Mutations in a minibinder against the copper outer membrane regulator

The target was the copper outer membrane regulator from Alphaproteobacteria.

Target sequence: MARPREFDIDQAIDGAMEIFWRQGFKATNMPYLLMAMGLTRGSFYKAFEDKESVYFKTLEHYDEKVVTTTVAMLEGCTAAKASDCLMPLFSQSPKSGYGCFICNAMVEVAPENPKVAEKTQDMAQRLKTAIKTVLDKRNVGSSSAQRADLADVILHLYFGFQAMGKSGWPHEDWSERLKRLLEETAPA

Starting binder sequence: VSEPERRRVYSRLSTMLYYFGGFSPAEVRHLLENLDPDELIELLRRRFGGALPFSPEEIRRAIRRFRR

In silico complex, binder last:
Amino acid sequence: MARPREFDIDQAIDGAMEIFWRQGFKATNMPYLLMAMGLTRGSFYKAFEDKESVYFKTLEHYDEKVVTTTVAMLEGCTAAKASDCLMPLFSQSPKSGYGCFICNAMVEVAPENPKVAEKTQDMAQRLKTAIKTVLDKRNVGSSSAQRADLADVILHLYFGFQAMGKSGWPHEDWSERLKRLLEETAPA
Amino acid sequence: VSEPERRRVYSRLSTMLYYFGGFSPAEVRHLLENLDPDELIELLRRRFGGALPFSPEEIRRAIRRFRR
């Protein structure tokens, strides 16, 4: 009992993040949002201003939990090959059909919401920087500038991979693709 | 080991298993709270390899409070 308020808030935001991720901002009406958060309408308005403010909090929550964890995995990776460090970005997950929450927000909400645009750009930049760190530590390519360009390409491929997954695109083995992209494949 | 550090590690393991590992929320809780610690560590290393950012000791400390 000593800590149920903090737990409940995090669980409520987790629920909101799940429904927004699965079906988007516009398609999620207040009754569905309240159900996903486990809140009554009264409790909701005591804690939150409106649906849009909760959506922004879900992006902050995603940043704190998912982006931060992804950065830690990338920056802490000990594999010799960069492709092995990058594979978690291109692996199937229970969210494969939902797409990337960052990219989904960039497409649906960011065009009409400057705060969401800025937040999603910041999160994408954090991922790009972590990808570059993977490449830097393994001396991929010939210069820091080349590795920055490659990190940007890989980030765009990640967003594309996630977006295509929303359509049910067949899962493909990215291990060999990443090895070829990074020139890690030995000649036959 | 402080309580905030233990919670940070647990939260990140949970995120890794859920978002990258393909496990349901119930499965994640089961793995972190009930699976034998050595088996959990082996599963994490097999699934994430060098991308696993925690030592076996850090993992054991993070899950200790949820074990019988």

All structures and binding changes were predicted by computation, not measured.

1. The first variant carried P53W, in a binder loop. In the starting design, which served as the first baseline, the proline rested against target A72 and M73. Versus that baseline, P53W was predicted to bind worse. The tryptophan reached target M73 and P88, but the binder shifted: its F20 and F48 left M73, and its G50 lost a backbone hydrogen bond to target T78. The large ring probably could not fit without displacing its neighbours, and the proline was retained.

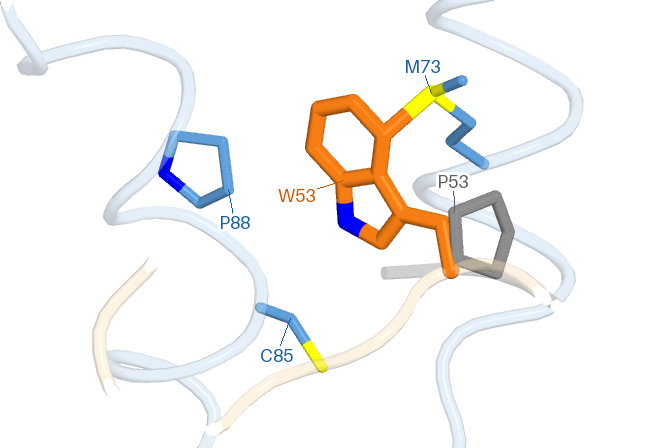
P53W near target M73, C85 and P88, with the old binder laid onto the new pose, the old side chain in gray, the new one in orange and target residues in blue. These views use one predicted model apiece and draw its polar contacts as dashes; the text follows the consensus of the predictions, so the two can differ.

2. G50D placed a carboxylate in the same binder loop, at the glycine whose backbone bonded to that of target T78. The mutation gave a worse predicted binder and was dropped. The hydrogen bond survived, and the aspartate added a contact with target A79. That contact may not have repaid the cost of drawing a charged group partly out of water beside a methyl group.

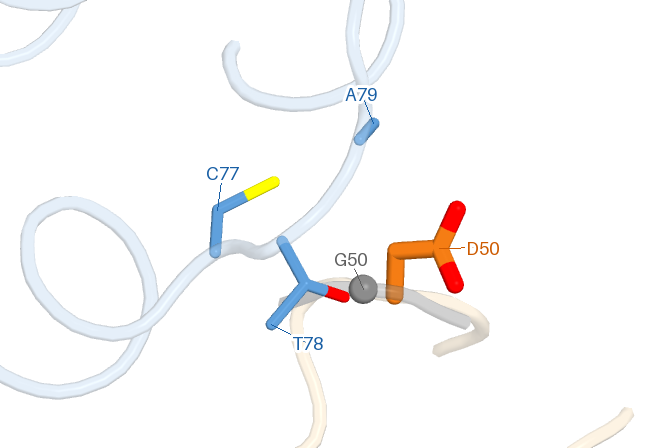
G50D beside target C77, T78 and A79.

3. F48M put a flexible side chain in place of a ring in the binder's third helix that lay against target M73. For this variant, predicted affinity was lower than for the baseline. The binder could not be placed reliably on the target, so no new contacts could be assigned. Methionine is also hydrophobic, which suggested that the shape or rigidity of the ring mattered. F48 stayed.

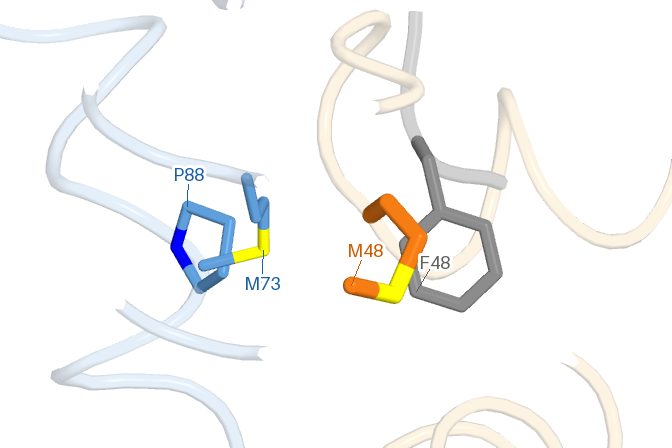
F48M with target M73 and P88.

4. The next variant combined R7L and Y19W in the binder's first helix with F48E in its third. R7 had no regular partner, Y19 lay against target W21, V66 and K95, and F48 met target M73. Versus the baseline, the combination was predicted to bind far worse and was discarded. No dependable binding arrangement emerged. A charge beside M73 or an oversized ring at binder position 19 could each have been responsible, but the effects could not be separated.

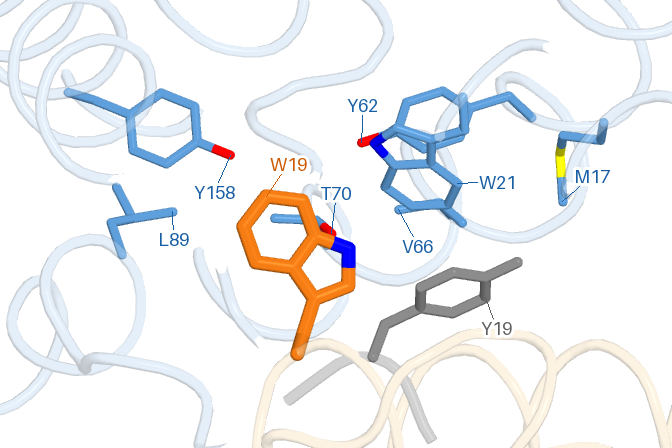
Y19W among target residues including M17, W21, V66 and T70.

5. A51H enlarged a binder loop residue whose only contact was target M73. The prediction showed essentially no change in binding. The histidine kept M73, reached target C77, C85 and P88, and formed a hydrogen bond to the backbone of C85. The cost of burying a polar ring may have cancelled these gains, and the starting design remained the baseline.

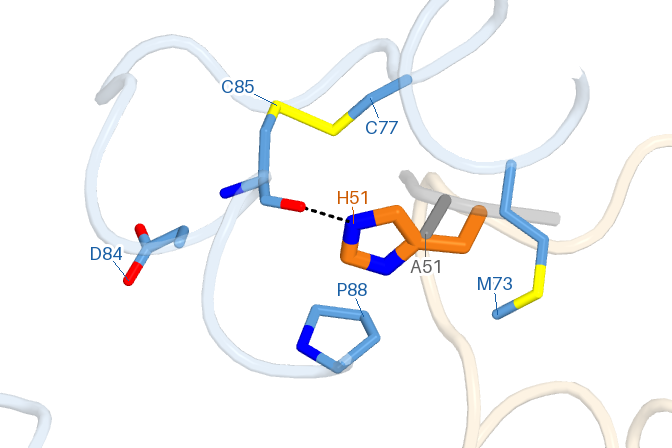
A51H with target M73, C77, D84, C85 and P88.

6. A51T replaced the same alanine, next to target M73, with a small branched residue. Predicted affinity for the target was higher than the baseline's. The threonine touched target M73, C77, C85 and P88, just as histidine had, though without the hydrogen bond. A compact side chain probably filled this largely nonpolar patch at less cost, so fit seemed to matter more than an extra polar bond. The A51T design became the baseline.

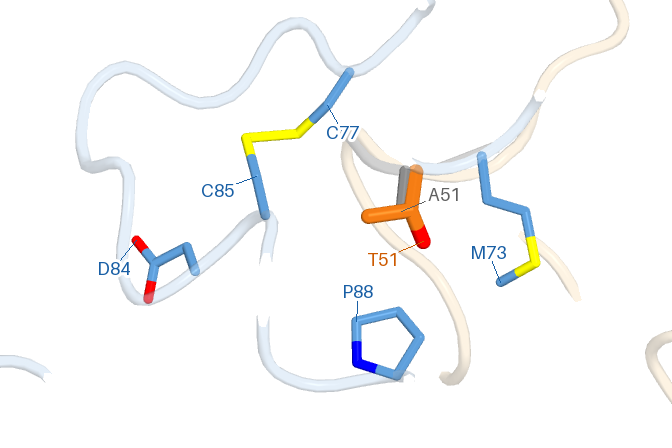
A51T with target M73, C77, D84, C85 and P88.

7. G50S added a small hydroxyl-bearing side chain at the binder glycine that bonded to the backbone of target T78. Versus the new baseline, it was predicted to bind worse and was not kept. The serine preserved the bond and touched target T78 and A79. As with aspartate, a polar group may have been poorly suited to this spot, although lost glycine flexibility could also have contributed.

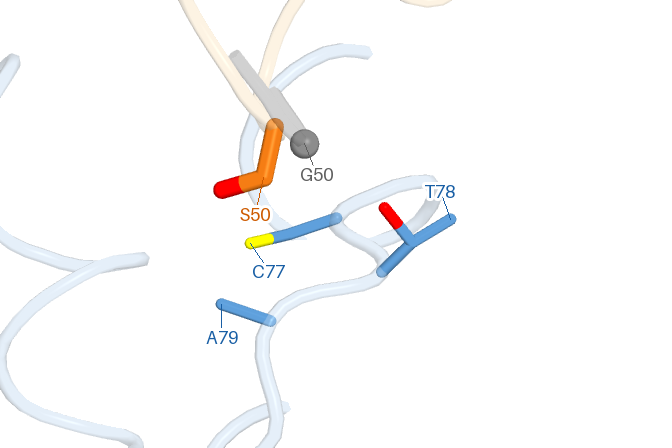
G50S beside target C77, T78 and A79.

8. R12N, G50A and F54Y were made together. In the baseline, R12 of the binder's first helix lay against target T69 and A72, G50 bonded to the backbone of target T78, and loop residue F54 had no lasting contact. The result was a better predicted binder. N12 formed a hydrogen bond to target T69, A50 kept the backbone bond and met target A79, and Y54 grazed target A72. Elsewhere, binder P53 gained contact with target M73, while binder T15, M16 and T51 lost target V66, T69 and M73, respectively. The new hydrogen bond may have helped, as may a methyl group where polar side chains had fared poorly, but no mutation was tested alone. All three entered the baseline.

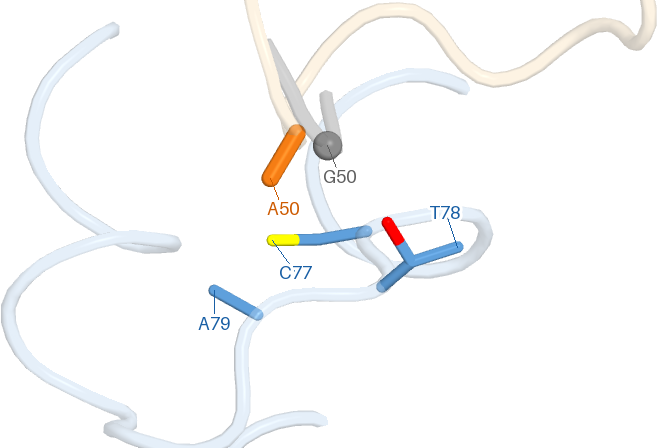
G50A beside target C77, T78 and A79.

9. Y19I and F20V exchanged adjacent rings in the binder's first helix for smaller, branched side chains. Y19 had touched target M17, W21, V66 and K95, and F20 had touched target M73. Predicted affinity for this variant was far lower than for the baseline, and the pair was rejected. The model found no reliable placement for the binder. The shorter residues probably could not cover the same surface, and their branching close to the backbone may have weakened the helix; the share of each remained unknown.

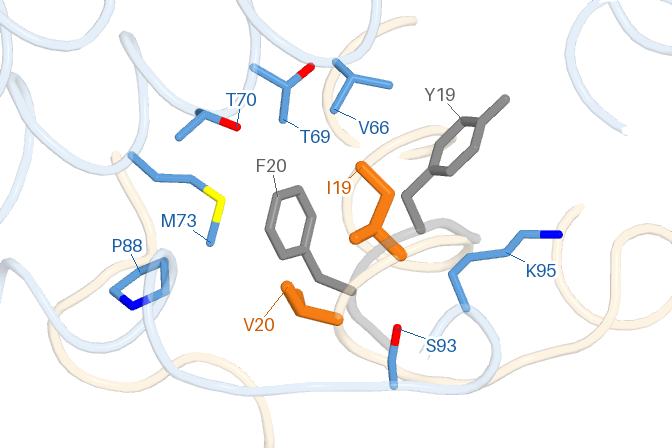
Y19I and F20V, laid onto the earlier design's pose, near target residues including V66, M73, P88 and K95.

10. E58Q removed a charge from the binder's fourth helix, at a position with no consistent target partner. The variant was predicted to bind about as well as the baseline. The glutamine likewise found no partner, which probably explained the neutral result. Binder R8 gained a hydrogen bond to the backbone of target E64 and binder T15 regained target V66, without evident benefit. The mutation was not carried forward.

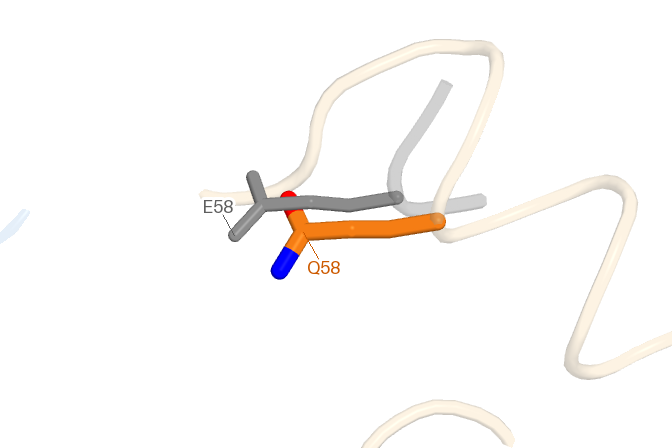
E58Q, with no target residue near enough to be drawn.

11. F48V shortened the residue in the binder's third helix that leaned on target M73. It yielded a far worse predicted binder. The valine made no lasting contact, and binder F20 also lost M73. Binder A50 gave up its bond to target T78 and its contact with A79, meeting target M73 and P88 instead. Taken with F48M, this suggested that the phenyl ring both covered M73 and held the neighbouring loop in register. The baseline kept F48.

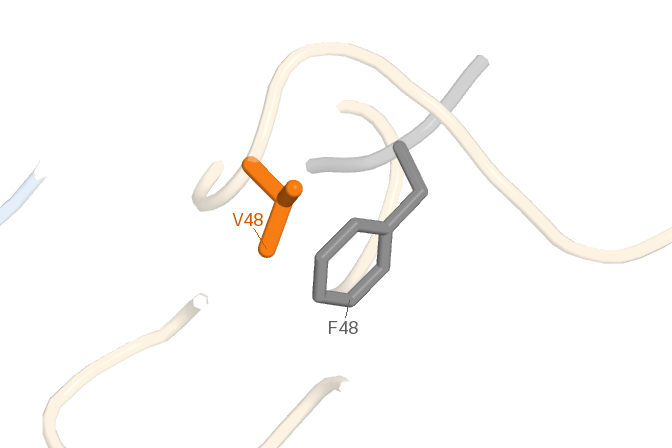
F48V, with the old binder laid onto the new pose and no target residue near enough to be drawn.

12. F20Y and G21A altered neighbours in the binder's first helix, where F20 touched target M73 and G21 had no stable contact. Predicted target affinity was higher than the baseline's. Y20 kept M73, touched target P88 and formed a hydrogen bond to target T70, while A21 brushed target P94. Binder R8 gained a salt bridge with target E64, and binder T15 met target V66. Tyrosine plausibly added a polar anchor while preserving the ring's packing, and alanine may have steadied the helix, though neither effect was isolated. Both mutations joined the baseline.

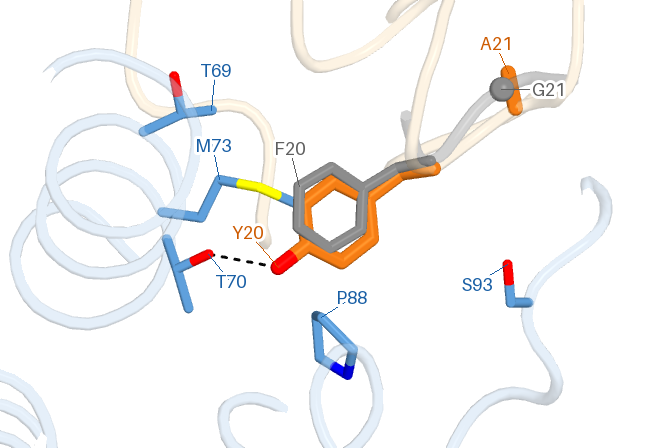
F20Y and G21A with target T69, T70, M73, P88 and S93.

13. Y18E replaced a tyrosine in the binder's first helix that hydrogen-bonded to target E18 and lay against target K95. No real change in binding was predicted. The glutamate lost both interactions and only skimmed target K65 and P94. Either the tyrosine's contacts were worth little, or attraction to nearby target lysines made up for them. The baseline was left unchanged.

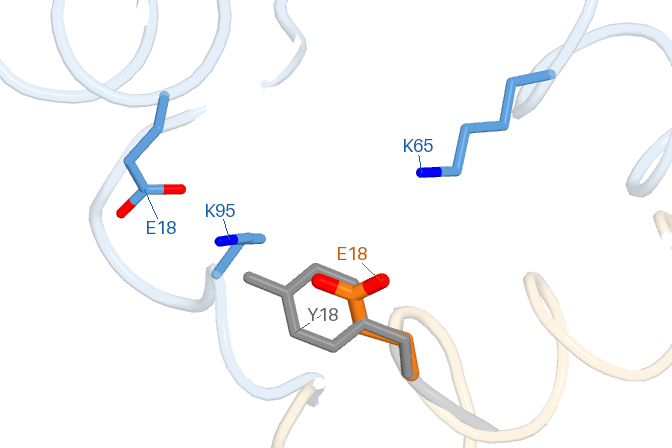
Binder mutation Y18E with target E18, K65 and K95.

14. Y19F removed the hydroxyl from the binder ring that sat against target W21 and V66. Predicted affinity was similar to the baseline's. The phenylalanine kept both contacts and also touched target M17, implying that this position relied on its ring and had little need of the hydroxyl. Y19 was retained.

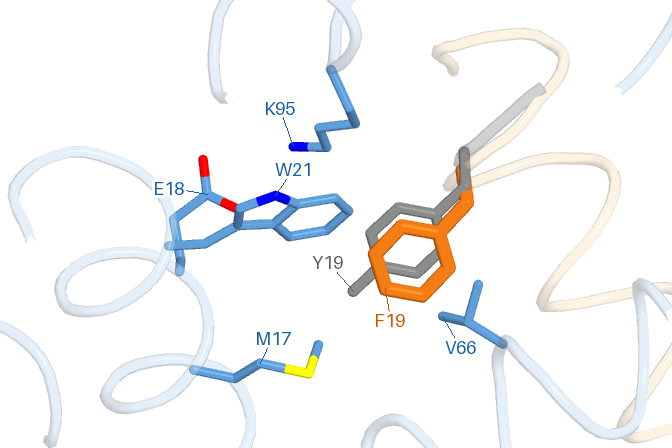
Y19F with target M17, E18, W21, V66 and K95.

15. P4A and P25K replaced prolines in the binder's first and second helices, neither of which had a persistent target contact. Versus the baseline, the pair was predicted to bind about equally well and was not adopted. A4 found no partner, whereas K25 formed a salt bridge with target D14. Binder Y18 gained packing against target E18, but binder R8 lost its salt bridge with target E64. One ion pair may have offset the other, or both may have been worth little in competition with water.

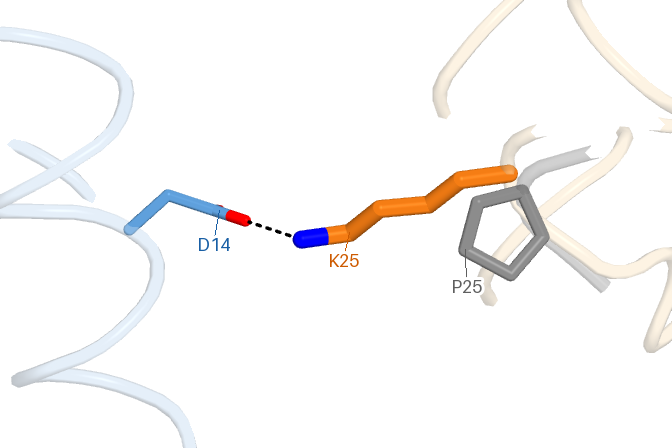
P25K with target D14.

The best design overall was variant 12, which carried R12N, F20Y, G21A, G50A, A51T and F54Y. It was predicted to bind far better than the starting design, and its interface was modelled with confidence.

Final binder sequence: VSEPERRRVYSNLSTMLYYYAGFSPAEVRHLLENLDPDELIELLRRRFGATLPYSPEEIRRAIRRFRR

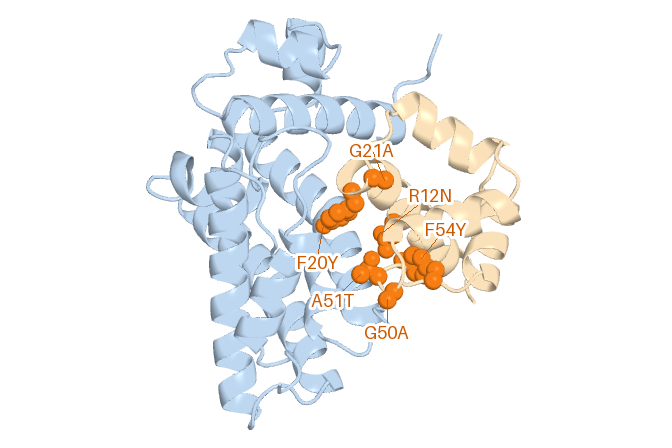
The whole final complex, with the target in pale blue, the binder in pale orange and the side chains that differ from the start as orange spheres.

The predictions favored a binder that surrounded target M73 with nonpolar surface, supplied by M16, Y20, F48 and P53. Along the binder's first helix, they favored tyrosine or phenylalanine at position 19, against target W21 and V66. Hydrogen bonds from binder N12 and Y20 to target T69 and T70 also featured, although each arrived with other mutations. In the binder loop, the preferred arrangement was a compact threonine at position 51 near target P88 and a backbone bond from position 50 to target T78, with glycine or alanine there.

The changes to avoid, by these predictions, were replacing F48, shrinking the rings at binder positions 19 and 20 together, putting tryptophan at 53, and putting aspartate or serine at 50. The mutations tried at binder positions 4, 18, 25 and 58 made little difference to predicted binding. Added contacts alone were no guarantee of a gain, and the predictions favored modest additions that left the aromatic packing and the loop's backbone bond in place.